# Designing a minibinder against tellurite resistance protein TerB

Target, TerB from Cyanobacteriota: MSIQEQVTSKELFTSEEWQSLQYSPLWVFSAVAGADGEIDEQETHALVKEVEEAPLYKIPLVRDVFASVSIDFNNIMKQYGADSRDVSEGLGDVADILAKKVSTEESKSFKGALIFLGVNIANASGGFLGFGDHMSDEEKAAIGLIAAVLRADLSDFT

Starting binder: QEISEKKEVLSIILEVNEDSFKKFFRKNPSFLKPFRDYLREQLPIFEKLLDDDDDDDDDDDREFIKKIIKQIRFILKLLDELEEE

Structure prediction before any mutation:
Amino acid sequence: MSIQEQVTSKELFTSEEWQSLQYSPLWVFSAVAGADGEIDEQETHALVKEVEEAPLYKIPLVRDVFASVSIDFNNIMKQYGADSRDVSEGLGDVADILAKKVSTEESKSFKGALIFLGVNIANASGGFLGFGDHMSDEEKAAIGLIAAVLRADLSDFT
Amino acid sequence: QEISEKKEVLSIILEVNEDSFKKFFRKNPSFLKPFRDYLREQLPIFEKLLDDDDDDDDDDDREFIKKIIKQIRFILKLLDELEEE
């Protein structure tokens, strides 16, 4: 591996930037679960752990952010509850941080992880089959908005 | 399973019910311009994928890209109609 290849770590972010990255899965939950008006903390925690462990999301940035949320989940949820940004502002801030501080590859992986999290949240709420056959049009629109606010490259999903 | 769901993500985002789609943006008009600008930036990316495509590529992959382009253009038309209201 080239020693010049950038590997982004927590120390490259300000505390406020890292905090915004940590809130990103919670903003995704708020957008998708907001169709029902509730956030299930246990489901949120379990799905954050699932993303952390998934092979698709194995880059260090995704793993480190999601692990930091999973390890300190109750404290992060409390801090998130006091944050005043709405979903569009928060995920927009995340997109700006990624554009400034991380490689294109890391940015794509982080945005992909968040979008897949949104799909998994919607699928989990979708019913008895566990496949998301009952994903509502509102949940689909929320996922589209997440992709738009993050400025995700949709061709990454082809 | 996560890898095989990539094309489902595109279907979720781009296969819209017209009535539900318009209702969402009528309720949330501030999202209309950002979403339109986003799709306007995405469209040429997919058009380039078709232009760069090798003739040896799977016909299903090429047809999938064409469907994506058609769907983005359809959504952009719907967004234009909503702004004219």
């Amino acid at each position: 591996m080239s020693i010049q290849e950038q590997v982004t770590s927590k120390e490259l972010f300000t505390s406020e930037e890292w905090q915004s990255l940590q809130y990103s899965p919670l903003w995704v939950f708020s957008a998708v679960a907001g169709a029902d008006g509730e956030i299930d903390e246990q489901e949120t925690h379990a799905l954050v752990k699932e993303v952390e462990e998934a092979p698709l999301y194995k880059i260090p940035l995704v793993r480190d952010v999601f692990a930091s949320v999973s390890i300190d989940f109750n404290n992060i949820m409390k801090q998130y509850g006091a944050d005043s940004r709405d979903v569009s502002e928060g995920l927009g801030d995340v997109a700006d941080i990624l554009a400034k501080k991380v490689s294109t590859e890391e940015s794509k992986s982080f945005k992909g992880a968040l979008i897949f999290l949104g799909v998994n949240i919607a699928n989990a709420s979708g019913g008895f089959l566990g496949f998301g056959d009952h994903m509502s049009d509102e949940e689909k629109a929320a996922i589209g908005l997440i992709a738009a606010v993050l400025r995700a490259d949709l061709s990454d999903f082809t | 399973q996560e890898i095989s769901e990539k094309k489902e993500v595109l279907s979720i985002i781009l296969e819209v019910n017209e009535d539900s789609f318009k209702k969402f943006f009528r309720k949330n008009p501030s999202f209309l311009k950002p979403f339109r600008d986003y799709l306007r930036e995405q469209l040429p990316i997919f058009e380039k994928l078709l232009d760069d495509d090798d003739d040896d590529d799977d016909d299903d992959d090429r047809e999938f890209i064409k469907k994506i382009i058609k769907q983005i253009r359809f959504i952009l038309k719907l967004l234009d109609e909503l702004e004219e209201e």

All structures and binding outcomes here are computed predictions, not measurements.

## Mutant 1

Q: What does F24Y do in the binder's second helix?

A: Predicted affinity is higher. Either ring rests on target A141, and binder E5 now meets target F116, but the contacts show no clear role for the added hydroxyl. This mutant becomes the baseline.

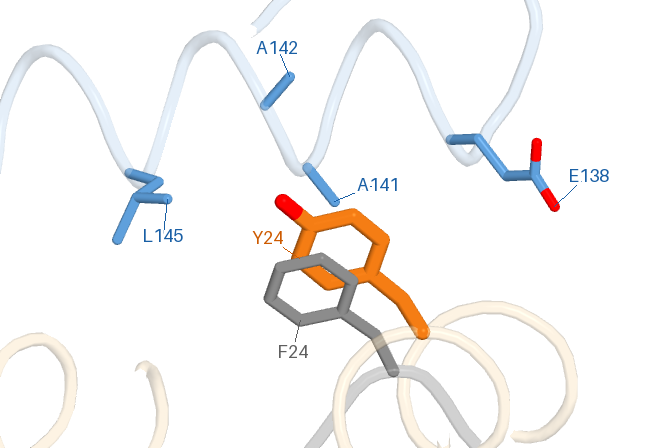
F24Y near target A141 and L145, with the old side chain gray, the new one orange and target residues blue. Only one of the repeated predictions is pictured each time, with dashes for its possible hydrogen bonds; the description keeps to bonds found in a majority of the models.

## Mutant 2

Q: How does the combination E5L, F31L, F35W and Y38N fare?

A: It comes out far behind in the prediction. L5 and W35 reach additional target residues, and L31 still touches target L145. However, N38 keeps the hydrogen bond to target A152's backbone while losing the ring's broad cover of A147, R151 and L154. That loss may matter, though no change is isolated.

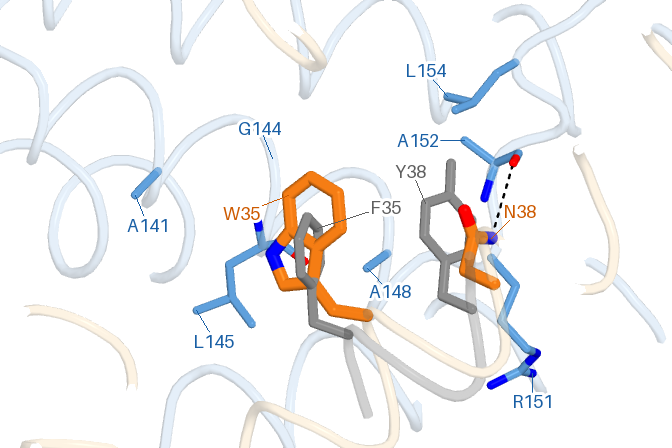
Y38N and F35W near target G144, A148 and A152.

## Mutant 3

Q: What follows from F21L in helix 2?

A: Predicted affinity is lower. Neither side chain holds a consistent target contact here. Binder K27 loses a salt bridge to target E138, but the contacts offer no firm explanation.

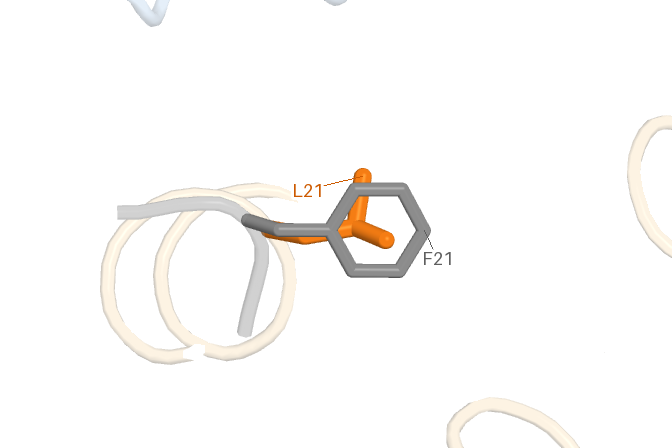
F21L, with no target residue near enough to draw.

## Mutant 4

Q: What happens with E5G, V9A, L10A and F35L together?

A: The mutant falls far behind in the prediction, and its placement on the target becomes uncertain. In the baseline, V9 and L10 of helix 1 cover target I115, F116, L154, F157 and T158. Shrinking them plausibly removes a hydrophobic anchor, although G5 and L35 could contribute.

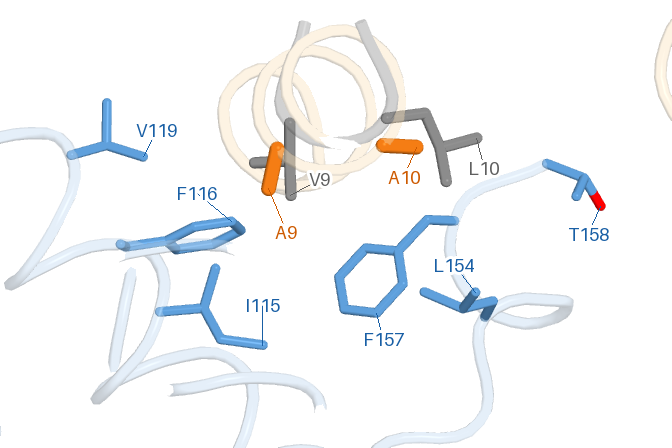
V9A and L10A near target F116, L154 and F157.

## Mutant 5

Q: Does E15D, in the loop after helix 1, matter?

A: Predicted affinity is about the same, and the baseline stays. Neither acid engages the target consistently. The binder's K27 bridge to target E138 disappears again, so its loss alone is unlikely to explain mutant 3.

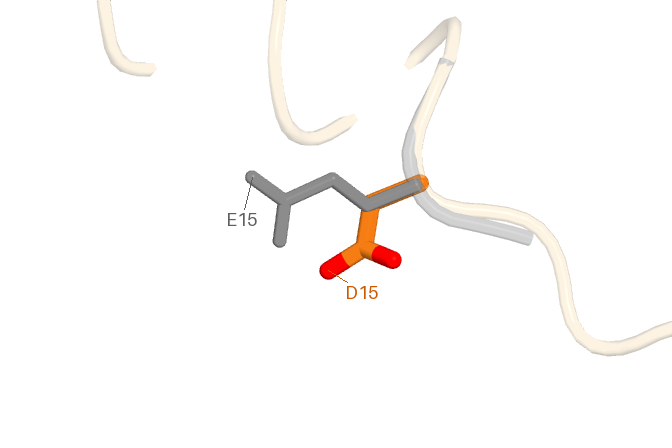
E15D, with no target residue within drawing range.

## Mutant 6

Q: What is the effect of L10W in helix 1?

A: Predicted affinity is much lower. W10 still meets target L154 and F157 and adds a hydrogen bond to L154's backbone, but loses T158. The binder shifts, separating its V9 from target F157 and its Y38 from target A147. Tryptophan is probably too bulky here.

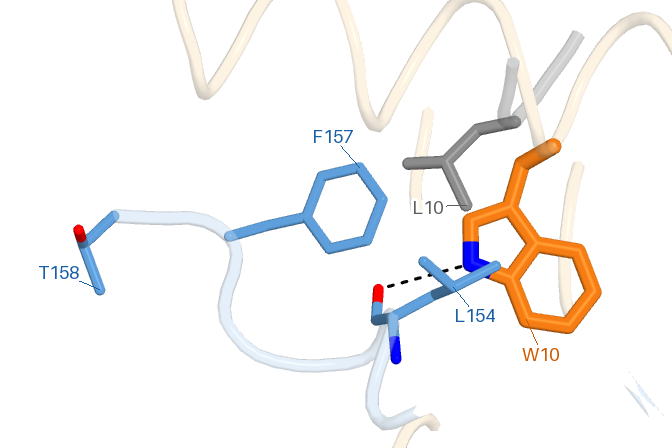
L10W beside target L154, F157 and T158.

## Mutant 7

Q: How do E5Y, Y24F, F25N and P34L perform together?

A: They come out ahead in the prediction. Y5 keeps the contact with target F116 and adds a hydrogen bond to N120. The restored F24 spreads from target A141 onto A142 and L145, a nonpolar patch suited to its ring.

N25 makes no lasting target contact. L34 only grazes the target, though replacing proline may steady helix 3. No single change can take the credit, and all four enter the new baseline.

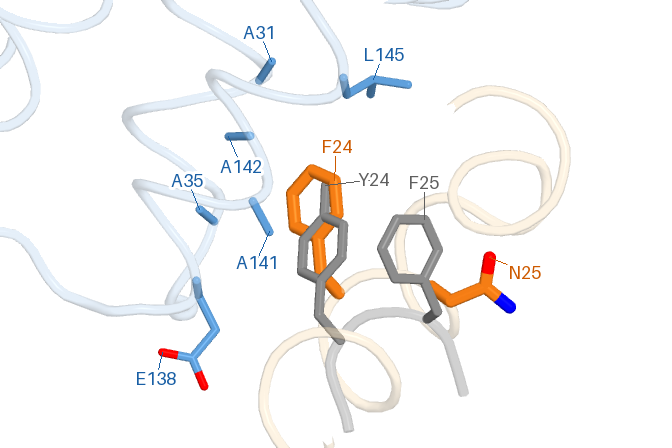
Y24F and F25N near target A141, A142 and L145.

## Mutant 8

Q: What comes of Q1N, E15D, V16P and F31L?

A: Predicted affinity is lower. Binder positions 1 and 16 stay off the target, while D15 preserves the salt bridge that E15 makes to target K140 in this baseline. L31 retains target L145 but loses A141, and binder F24 loses target A142. Thinner packing is a possible cause.

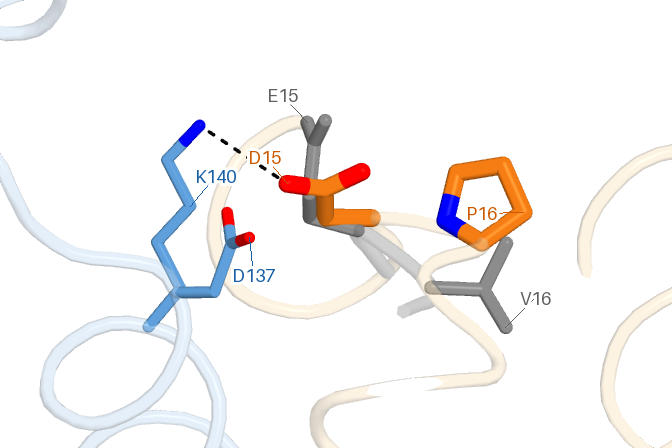
E15D and V16P near target D137 and K140.

## Mutant 9

Q: Where does I13E in helix 1 leave the design?

A: Far behind in the prediction. Like isoleucine, the glutamate lies against target A147 and L154, and it also reaches F157. Placing a charge among these nonpolar groups is probably costly. Binder E15 also loses its bridge to target K140.

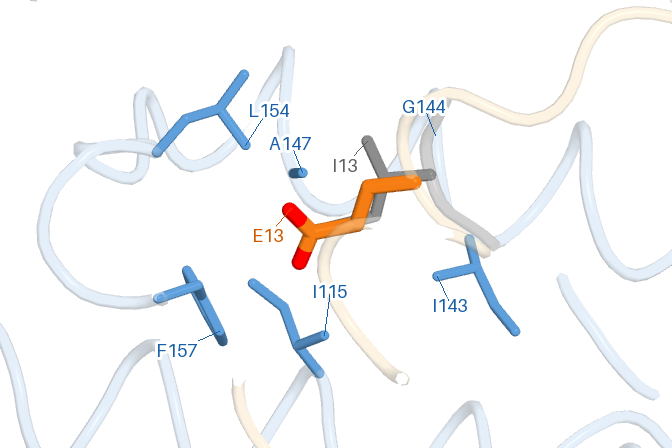
I13E among target A147, L154 and F157.

## Mutant 10

Q: What does K23R do in helix 2?

A: Predicted affinity holds roughly level. Arginine gives up lysine's packing against target E138 but keeps the salt bridge, suggesting that either positive side chain serves. The baseline keeps K23.

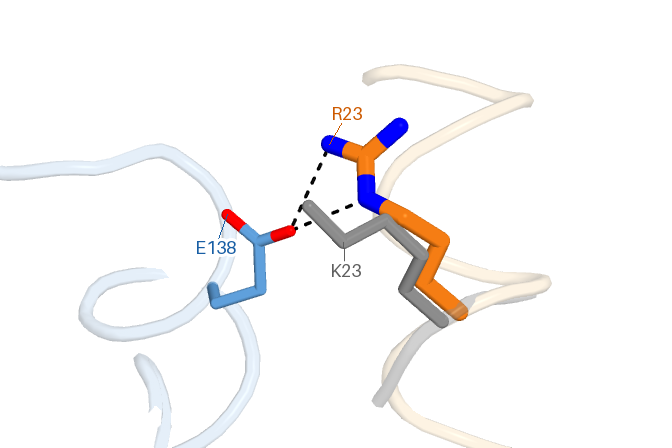
K23R next to target E138.

## Mutant 11

Q: How does F35Y in helix 3 compare?

A: It roughly ties with the baseline in the prediction and is not adopted. Both rings lie over target G144, whose lack of a side chain leaves room for them. The hydroxyl finds no target partner.

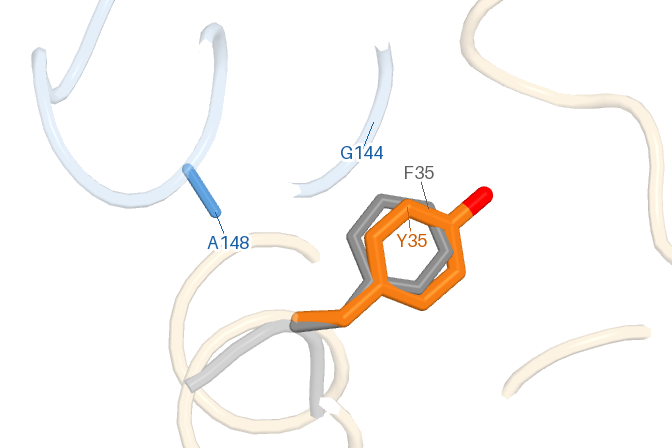
F35Y near target G144 and A148.

## Mutant 12

Q: What about F74K in helix 4?

A: Predicted affinity is essentially unchanged, so F74 stays. Neither residue maintains contact with the target, which probably explains why such different chemistry is tolerated.

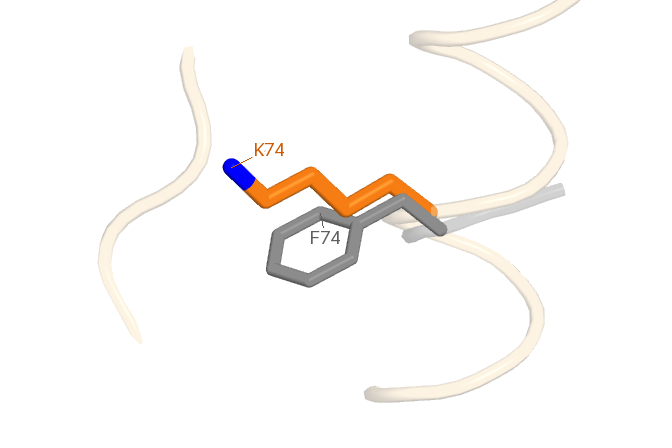
F74K, with no target residue close enough to show.

## Mutant 13

Q: What results from F31W, F35Y, Y38F and L49H, all in helix 3?

A: This mutant comes out behind in the prediction. W31 and Y35 keep their predecessors' target partners, and position 49 still just brushes target S155. F38 preserves the ring contacts but loses the hydrogen bond to target A152's backbone. That is a plausible cost, though W31 and H49 are not ruled out.

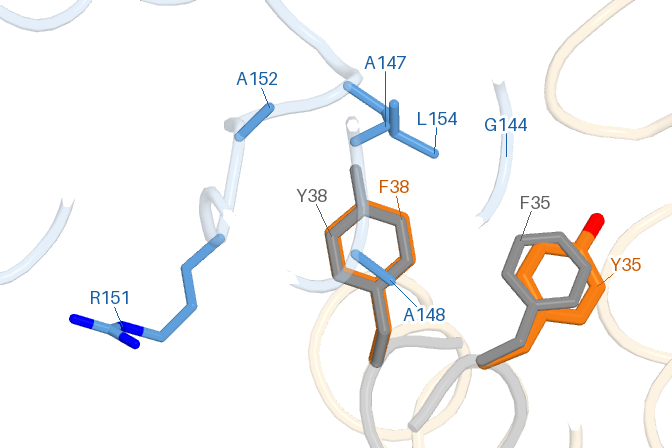
Y38F and F35Y near target G144, A148 and A152.

## Mutant 14

Q: How does the binder respond to I12E, L34T, Y38L and F46T?

A: Predicted affinity is far lower. E12 gives up isoleucine's hold on target V119 and I143. L38 loses target A147 and A152, including the hydrogen bond, and T46 no longer reaches target L154, S155 or T158. T34 settles against target A148 and V149, but the combined loss of hydrophobic cover probably outweighs this.

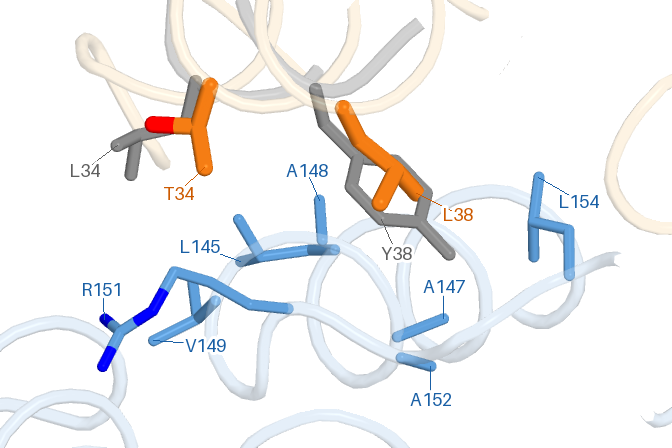
Y38L and L34T near target A148, V149 and A152.

## Mutant 15

Q: What do E15D, F24L, F31R and F46W do together?

A: They land behind the baseline in the prediction. D15 keeps the bridge to target K140, and W46 keeps phenylalanine's partners, although binder F64 and I65 lose target T158. L24 loses its target contacts, and R31 holds target L145 without A141. Removing both rings from that nonpolar patch may be responsible.

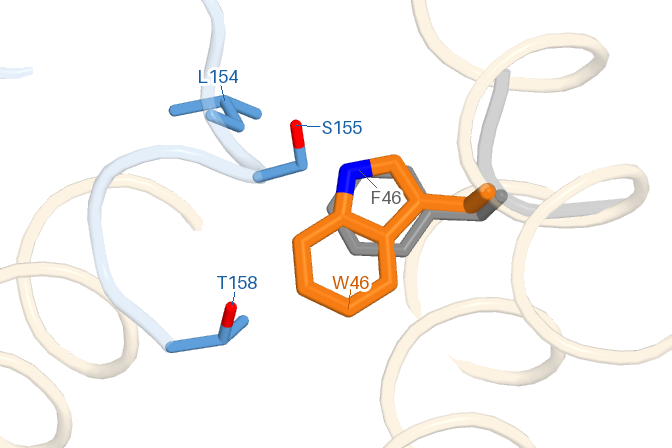
F46W beside target L154, S155 and T158.

## Mutant 16

Q: What does F31L do alone, in helix 3?

A: Predicted affinity is much lower. Leucine touches target L145 but not A141, and binder I12 loses target V119. The aromatic ring seems to fill this site better. F31L may therefore contribute to mutant 8's result, though the contacts do not explain why that drop is smaller.

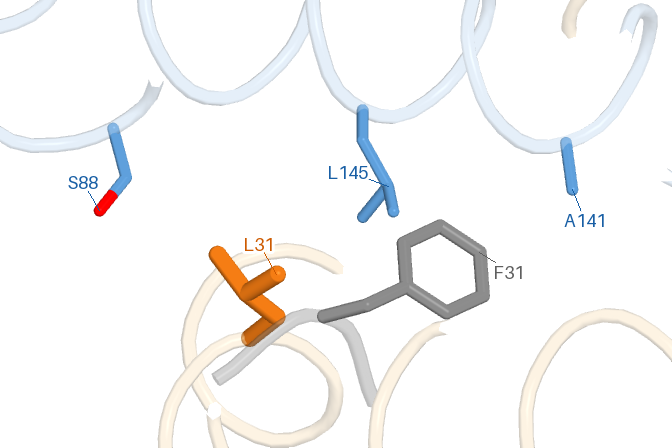
F31L near target S88, A141 and L145.

## What this target wants

The best design is mutant 7, which differs from the start by E5Y, F25N and P34L and comes out ahead of it in the prediction.

Final binder: QEISYKKEVLSIILEVNEDSFKKFNRKNPSFLKLFRDYLREQLPIFEKLLDDDDDDDDDDDREFIKKIIKQIRFILKLLDELEEE

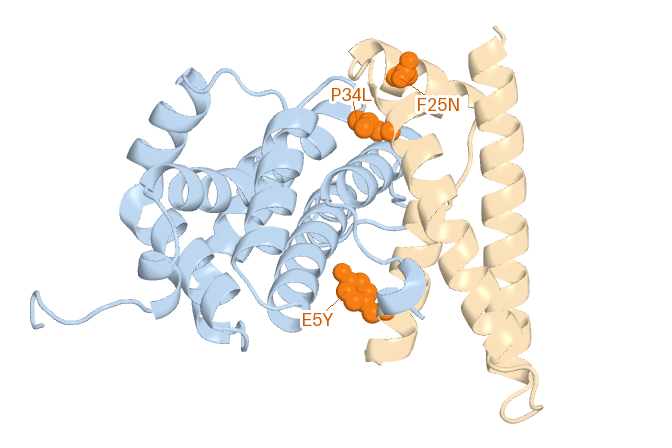
The final complex, with the target pale blue, the binder pale orange and side chains that differ from the start as orange spheres.

The predictions favor medium-sized hydrophobic side chains along binder helix 1: V9, L10, I12 and I13 cover target F116, V119, I143, A147, L154 and F157. Beside them, Y5 bonds to target N120, though its benefit is seen only in combination.

They also favor aromatic rings at binder positions 24 and 31, over target A141 and L145, and phenylalanine at 21, which touches A141 in the final model. Position 35 accepts phenylalanine or tyrosine over target G144. Y38 supplies both broad packing and a bond to target A152's backbone, while F46 covers target L154, S155 and T158; the evidence for these two comes from combined changes.

Charge fits where it has a partner: an acid at binder 15 for target K140, and lysine or arginine at 23 for target E138. The predictions argue against tryptophan at 10, glutamate at 13 and leucine at 21 or 31, and against trimming several hydrophobic anchors at once.